The surface covered by this nanobody is a patch of strands and adjoining loops, where aromatic side chains lie among acidic and basic ones. It belongs to a Hanstruepera protein annotated as gliding motility-associated protein GldM C-terminal domain-containing protein.

Target sequence: MKLSLFAVLLFLSLNVFAQEEITNCEVTLTKEAFLQKPIPDSCFGLSVDEIPPKIRSFKIKFRKHPSISLHGNQLNGLGKNYLKMTPVGDYITIFDIKLLEESNIKPPKSIVIEIVSKKE

Starting nanobody: QVQLVESGGGSVQAGGSLRLSCAASGSISSIYRMGWYRQAPGKQRELVAAIYNDGRIIYADFVKGRFTISRDNAKNTVYLQMNSLKPEDTAVYYCKAEKRTENVEDPFEIYWGQGTQVTVSS

Here is the predicted structure of the unmutated complex.
């Protein structure tokens, strides 16, 4: 086994382990964009031809409020109220994402959304 | 815990300049991003500028090259140089610091300063 091939295999192994331990998606969204689609398609690392997977459920954490469980890629009435109370510059965290169907596309372990004003 | 001490606000005539400072102290080793936000009466708080620990900088569109954010790592201080000030820049300016955590539900701790008033008269 040549040294260069051994080094490539080690590099690939380390990257896989590190990616699985710290993988998250960080985005900025206006409240309007977030309300329309809480989990953005960009968080799935899609190829040009790939269709984003459908969402069965996820958990969401607004600052100063308990986390809530949601179905589909949408907010319920409580989540909409928490969004109203979220100031610009605060973060919302989405986690425990479960897909509706089996998929080769893995969801991120978490999504961190900074709420920005419309003029961003 | 992180403490933020803001200074440099005040009153100026239109076209003038101000330099805001935000000194961070306490448990500052894991600060990921620092930035400036502003809020005028009756308006939403909005981002002005931010600087990341890797040196990346972002500005709001309304800045249009008039403001410059910078960081002095030795002093753990972030500055906002504000030039060509306009009456619409009148607002309370807030410093924000963000630390990473290992908590999946709450991956950032955020800290706000108390704010400093900037008033630009015509």
């Amino acid at each position: 086994m040549k040294l260069s091939l051994f080094a490539v295999l080690l590099f690939l192994s380390l990257n896989v382990f590190a990616q699985e331990e710290i993988t998250n998606c960080e985005v900025t969204l206006t409240k309007e964009a977030f309300l329309q689609k809480p989990i953005p398609d960009s968080c799935f690392g899609l190829s040009v031809d790939e269709i984003p997977p459908k969402i069965r459920s996820f958990k969401i954490k607004f600052r100063k409020h308990p986390s809530i469980s949601l179905h589909g890629n949408q907010l319920n009435g409580l989540g909409k109220n928490y969004l109203k109370m979220t100031p610009v510059g605060d973060y919302i965290t989405i986690f425990d994402i479960k897909l509706l169907e089996e998929s080769n596309i893995k969801p991120p372990k978490s999504i961190v959304i900074e709420i920005v004003s419309k003029k961003e | 815990q992180v403490q933020l001490v803001e200074s440099g606000g005040g009153s100026v005539q239109a076209g003038g300049s101000l330099r805001l400072s935000c000194a961070a102290s306490g448990s500052i080793s894991s600060i990921y991003r620092m930035g400036w936000y502003r809020q005028a009466p009756g308006k939403q708080r909005e981002l002005v500028a931010a600087i990341y620990n890797d040196g990346r900088i972002i500005y709001a569109d309304f800045v249009k090259g008039r403001f410059t954010i910078s960081r002095d790592n030795a002093k753990n201080t972030v500055y906002l140089q504000m030039n060509s000030l306009k009456p619409e820049d009148t607002a309370v300016y807030y410093c924000k610091a963000e630390k990473r955590t290992e908590n999946v539900e709450d991956p950032f701790e955020i800290y706000w300063g108390q704010g400093t008033q900037v008033t630009v008269s015509s």

The target's strands supply E26, K61, G89, D90, Y91, T93, F95, V112 and E114, while its loops add R63, S67, V116, S117 and K119. Numbering runs sequentially along each chain, with no antibody scheme. All structures and binding outcomes here are computed, and none has been tested experimentally. Each variant is built from the running best, initially the starting nanobody.

## Variant 1: R33->D

Problem: R33->D reverses a charge in CDR1 of the starting nanobody, which has no reliable placement on the target. What is the expected binding outcome?

Solution: Likely impaired. The variant cannot be placed reliably either, so no contact explains the decline.

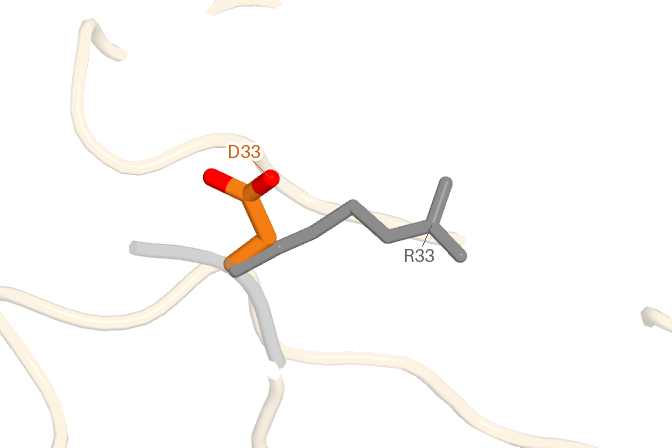
R33->D, with the old binder overlaid on the new pose, the old side chain gray and the new one orange; target residues, otherwise blue, are too distant to appear. Each close-up shows one of several predicted models, with close polar atoms joined by dashes; a bond that most other predictions lack is treated as absent in the text.

## Variant 2: E105->S

Problem: E105->S trades a CDR3 acid for a small hydroxyl side chain. Is predicted binding worse than for the running best?

Solution: Yes, worse. With the binding geometry uncertain before and after, the cause stays open.

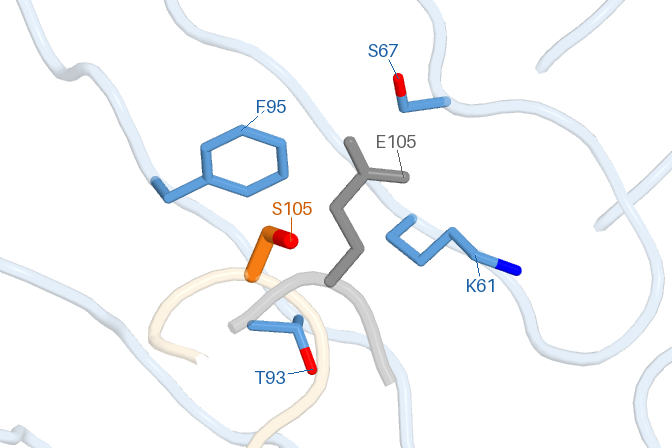
E105->S with target K61, S67, T93 and F95.

## Variant 3: D106->G

Problem: D106->G removes a CDR3 side chain. Is it worth synthesizing for tighter binding?

Solution: No, it is predicted to bind worse. Glycine can loosen a loop, but there is no dependable complex to check that idea against.

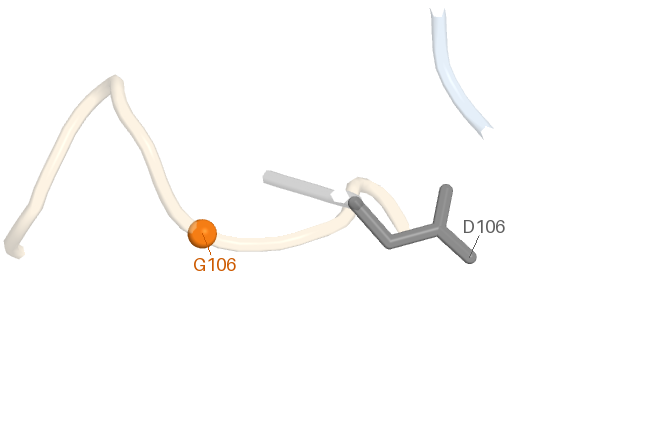
D106->G, with the old binder overlaid on the new pose and no target residue in range.

## Variant 4: R100->Y, P107->D, F108->L

Problem: R100->Y, P107->D and F108->L change the charge and shape of CDR3. Does the variant lose predicted affinity?

Solution: Yes, predicted affinity falls. The nanobody still finds no settled position, and no single substitution can be blamed.

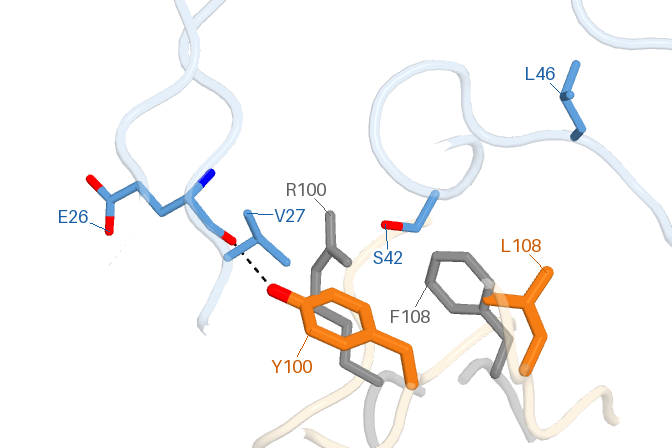
F108->L and R100->Y with target E26, V27, S42 and L46, the old binder overlaid on the new pose.

## Variant 5: D106->W

Problem: D106->W replaces a CDR3 acid with a large aromatic. Is modelled binding better, worse or tied?

Solution: Worse. Neither the smallest nor the largest residue improves on aspartate here, and the uncertain placement offers no reason.

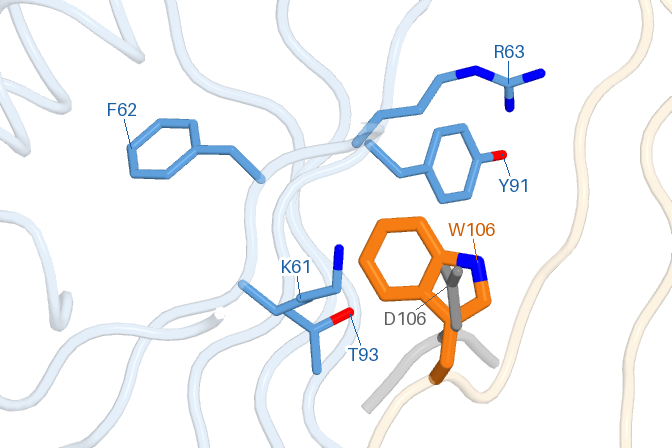
D106->W with target K61, F62, R63, Y91 and T93.

## Variant 6: Y32->D, V104->A, F108->Y

Problem: Y32->D in CDR1 joins V104->A and F108->Y in CDR3, all at positions without established contacts. How is binding expected to compare?

Solution: Likely comparable, so the starting nanobody remains the running best. Binder Y108 hydrogen-bonds to target E26, makes a backbone hydrogen bond with R63 and rests against Y91 and V112. Binder A104 only grazes target T93, and D32 has no consistent partner. Plausible contacts alone do not guarantee a gain.

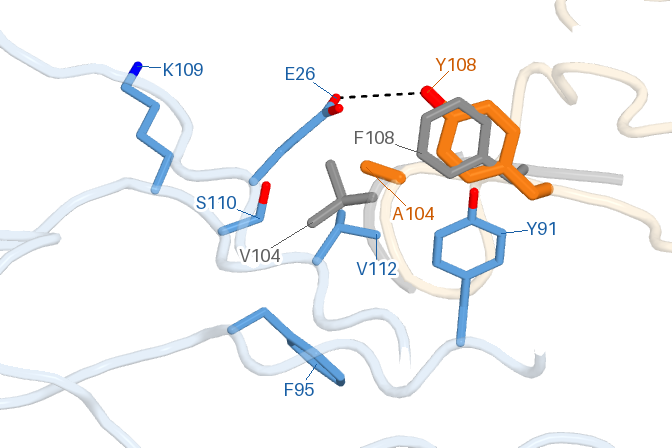
F108->Y and V104->A with target residues including E26, Y91, F95 and V112.

## Variant 7: E98->D

Problem: E98->D shortens a CDR3 acid, so far without a defined partner, by one methylene. Is predicted binding worse?

Solution: No, it is better, and this becomes the running best. Binder D98 hydrogen-bonds to target Y91 and lies against it. Since the charge is unchanged, the benefit probably comes from geometry: a shorter, less flexible side chain may present its carboxylate more neatly to the tyrosine.

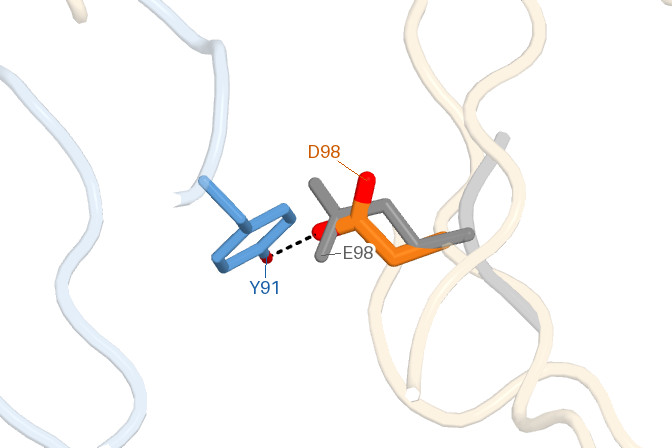
E98->D with target Y91.

## Variant 8: Y32->N, D98->V, E105->Y

Problem: This variant combines Y32->N, D98->V and E105->Y. Binder Y32 hydrogen-bonds to target E26, D98 engages target Y91, and E105 touches target F95 and makes a backbone hydrogen bond with T93. Is it worth making for tighter binding?

Solution: No, it is predicted to bind far worse. The nanobody loses its defined placement. Valine cannot reproduce the side-chain hydrogen bond of D98, which may contribute, but all three substitutions disturb contacts.

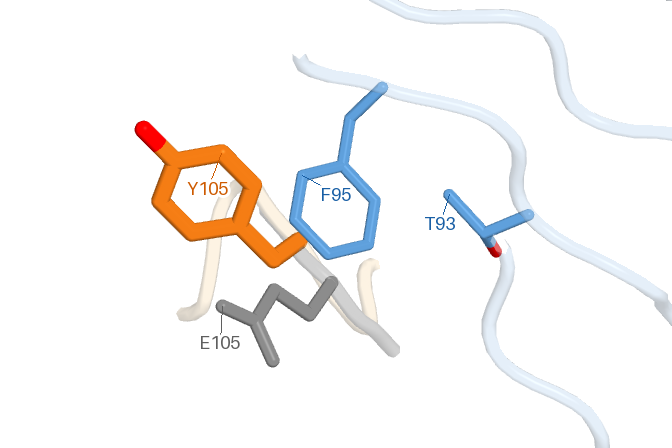
E105->Y with target T93 and F95, the variant overlaid on the earlier pose.

## Variant 9: V104->P, F108->I, I110->L

Problem: V104->P, F108->I and I110->L reshape three hydrophobic CDR3 residues. V104 skims target T93, and I110 sits against target R63, D90 and Y91. F108 contacts target Y91 and V112, with a backbone hydrogen bond to R63. Is predicted affinity lost?

Solution: No, the predicted gain is large, and all three substitutions carry forward. P104 now rests on target F95. I108 keeps the backbone bond and packs against target R63 and Y91, while L110 retains its predecessor's neighbours.

Elsewhere, binder Y37 meets target E114, Y52 meets target E26, and K96 gains a hydrogen bond to target Y91. Binder R45, K96 and E105 give up contacts with target V88, G89 and T93, respectively. Proline may steady the loop while the aliphatic residues improve its fit, though this variant cannot apportion the credit.

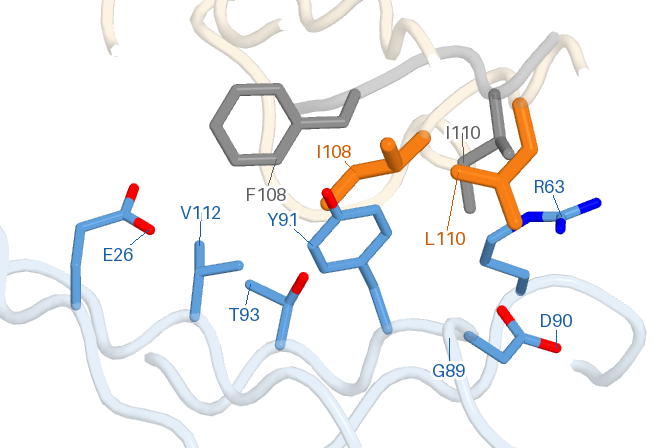
I110->L and F108->I with target residues including R63, D90, Y91 and V112.

## Variant 10: Y52->L

Problem: Y52->L replaces the CDR2 tyrosine lying against target E26. Is modelled binding better, worse or tied?

Solution: Worse. L52 still touches target E26, binder R33 gains a salt bridge to that acid, and R100 reaches target V112. A purely nonpolar side chain is plausibly a poorer neighbour for a carboxylate than tyrosine is.

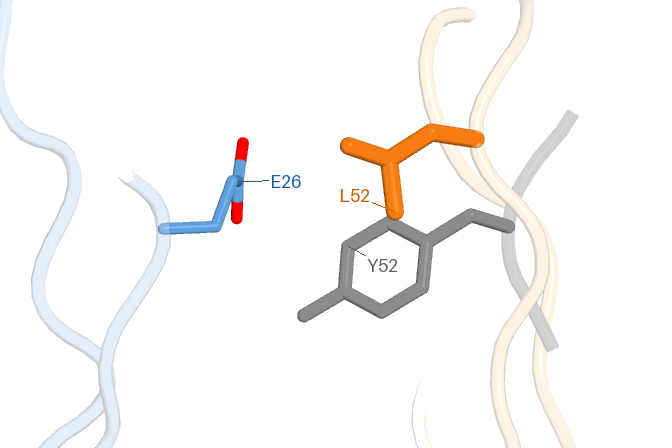
Y52->L with target E26.

## Variant 11: R33->D, R100->I, I108->T

Problem: R33->D, R100->I and I108->T come together. R33 forms a salt bridge with target E114 and a hydrogen bond with Y91, R100 pairs with target E26, and I108 contacts target R63 and Y91. What is the expected effect on binding?

Solution: Likely severely impaired, with no reliable docking left. Removing two positive partners of target acids while adding a negative charge is a reasonable suspect, although the smaller, polar T108 may also cost packing.

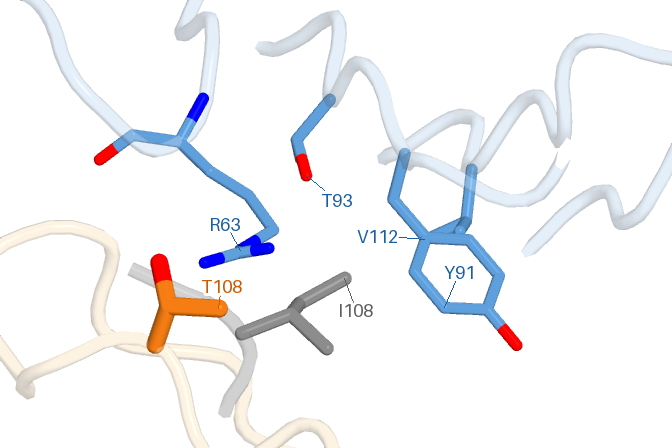
I108->T with target R63, Y91, T93 and V112, the variant overlaid on the earlier pose.

## Variant 12: R33->F

Problem: R33->F alone replaces the arginine that engages target E114 and Y91. Is predicted binding worse?

Solution: Yes, far worse. The nanobody shifts, F33 lands against target E102, and binder Y52 leaves target E26. A phenyl ring supplies neither the salt bridge nor the hydrogen bond, suggesting that R33 helps set the binder's orientation.

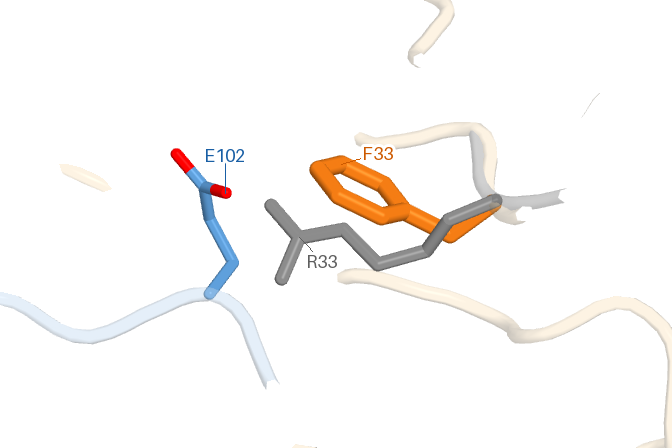
R33->F with target E102, the old binder overlaid on the new pose.

## Variant 13: L110->Y

Problem: L110->Y puts a phenol where leucine meets target R63, D90 and Y91. Does it merit synthesis for tighter binding?

Solution: No, predicted binding is much weaker. Y110 keeps those neighbours and adds a hydrogen bond to target D90, and new contacts form elsewhere with target E26 and V112. However, binder K96 loses its hydrogen bond and packing with target Y91, and I108 stops packing against target R63. The larger ring seems to disrupt more than it adds.

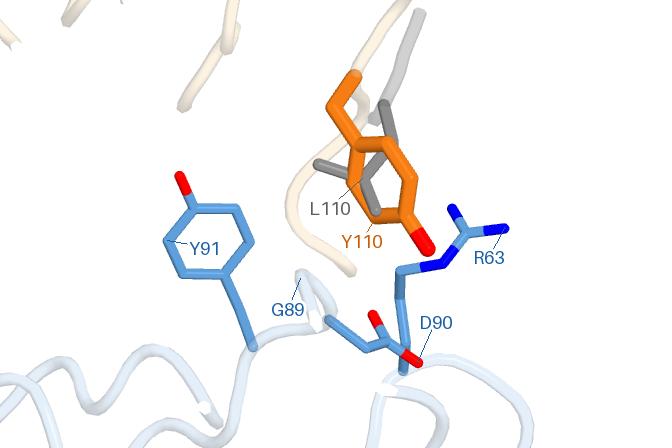
L110->Y with target R63, G89, D90 and Y91.

## Variant 14: Y52->R

Problem: Y52->R exchanges the tyrosine touching target E26 for arginine. Does predicted affinity drop?

Solution: No, predicted affinity rises, making this the running best. R52 forms a salt bridge with target E26, while binder Y32, I108 and W112 gain packing against target E26, V112 and G89, respectively. Arginine beats tyrosine here and tyrosine beats leucine, an order consistent with the acid preferring a positive partner, then a polar one.

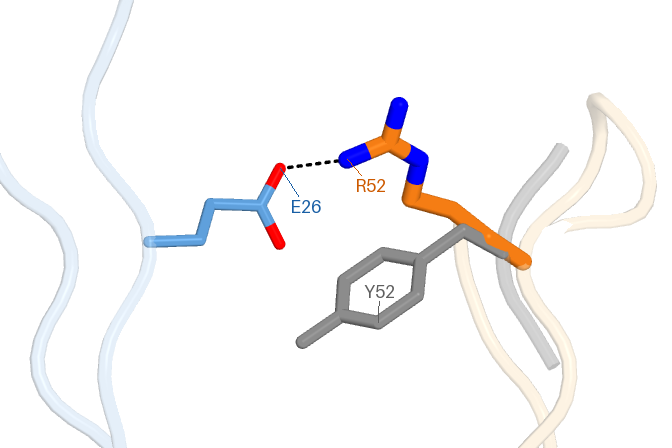
Y52->R with target E26.

## Variant 15: I108->F

Problem: I108->F restores the original phenylalanine where isoleucine contacts target R63, Y91 and V112. Is modelled binding better, worse or tied?

Solution: Worse, by a wide margin. F108 keeps the backbone bond to target R63 and its contacts with Y91 and V112, but no longer packs against R63. Binder K96 loses its hydrogen bond to target Y91, and framework residues Q44 and R45 let go of target S117. New contacts from binder E105, D106 and P107 do not compensate. Isoleucine probably lets the wider interface seat more snugly.

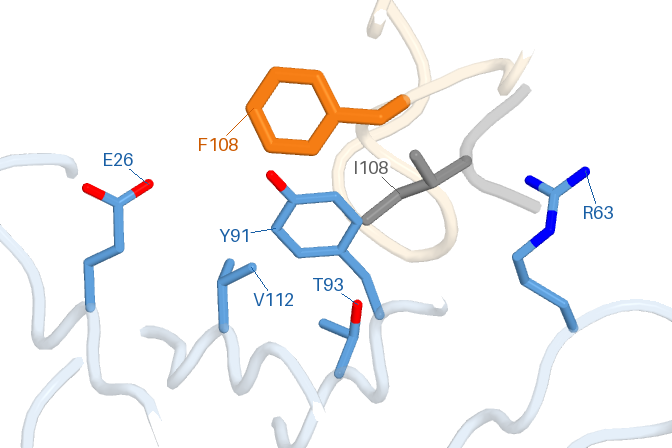
I108->F with target E26, R63, Y91, T93 and V112.

## Variant 16: L110->F

Problem: L110->F replaces the leucine now nestled against target R63 and D90. What binding outcome is expected?

Solution: Likely greatly impaired, and the complex no longer has a dependable geometry. Both tyrosine and phenylalanine fare badly here, which points to the ring's bulk or shape more than to the hydroxyl.

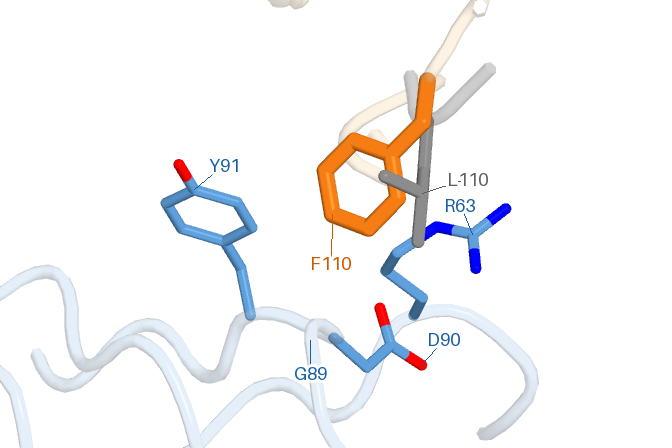
L110->F with target R63, G89, D90 and Y91.

## Variant 17: R100->K, I108->R, L110->F

Problem: R100->K alters a salt-bridge partner of target E26, while I108->R and L110->F alter the packing around target R63, D90, Y91 and V112. Is predicted binding worse?

Solution: Yes, far worse, with no trustworthy placement. L110->F is already damaging alone, so this says little about the other two, although an arginine beside target R63 could add repulsion.

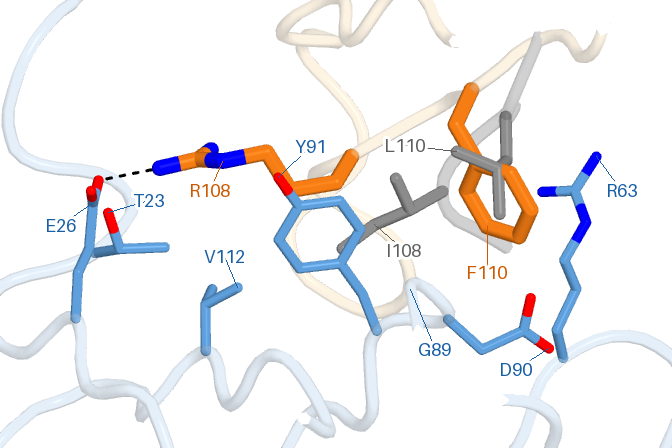
I108->R and L110->F with target residues including E26, R63, D90 and Y91.

## Variant 18: E105->R, P107->Y, L110->M

Problem: The substitutions are E105->R, P107->Y and L110->M. E105 hydrogen-bonds to target S67 and leans on F95, P107 touches target K61 and R63, and L110 touches target R63 and D90. Is this worth synthesizing for tighter binding?

Solution: No, it is expected to bind far worse, and its position on the target becomes uncertain. Charge reversal near a basic patch, loss of proline's rigidity and a more flexible residue at 110 could each contribute.

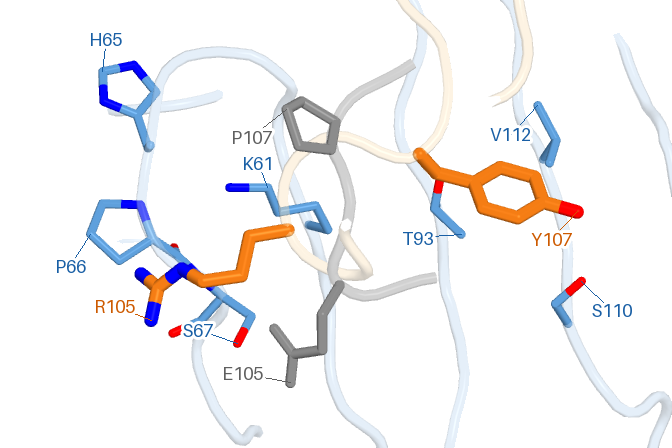
E105->R and P107->Y with target residues including K61, S67 and T93, the variant overlaid on the earlier pose.

## The resulting design

The overall best is variant 14, predicted to bind far better than the start and modelled with a confident interface. It carries Y52->R, E98->D, V104->P, F108->I and I110->L.

Final sequence: QVQLVESGGGSVQAGGSLRLSCAASGSISSIYRMGWYRQAPGKQRELVAAIRNDGRIIYADFVKGRFTISRDNAKNTVYLQMNSLKPEDTAVYYCKADKRTENPEDPIELYWGQGTQVTVSS

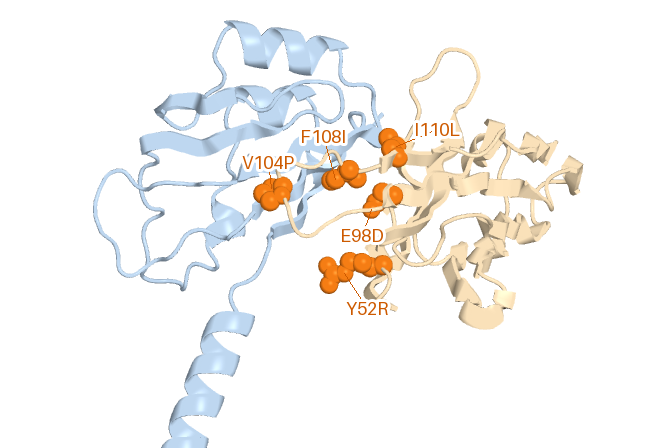
The whole final complex, with the target pale blue, the binder pale orange and side chains that differ from the start as orange spheres.

## What this target wants

The predictions favor positive partners for the target's acids. Binder R52 and R100 pair with target E26, supported by a hydrogen bond from Y32, while binder R33 and K96 pair with target E114. Single substitutions support arginine at 33 and 52 most directly.

Around target Y91 and R63, they favor a close fit: a short acid at binder position 98, isoleucine at 108 and leucine at 110, with K96 free to hydrogen-bond to the target tyrosine. Binder P104 and E105 cover target F95, and P107 meets target K61 and R63, though their separate contributions to this interface are unresolved. The binder's framework extends the contact through Y37, Q44, R45, L47, D61 and W112.

The predictions argue against aromatic rings at binder position 110, a return to phenylalanine at 108, and nonpolar replacements at 33 or 52. They favor keeping the compact CDR3 packing and its surrounding salt bridges intact, even when a bulkier side chain offers an extra hydrogen bond.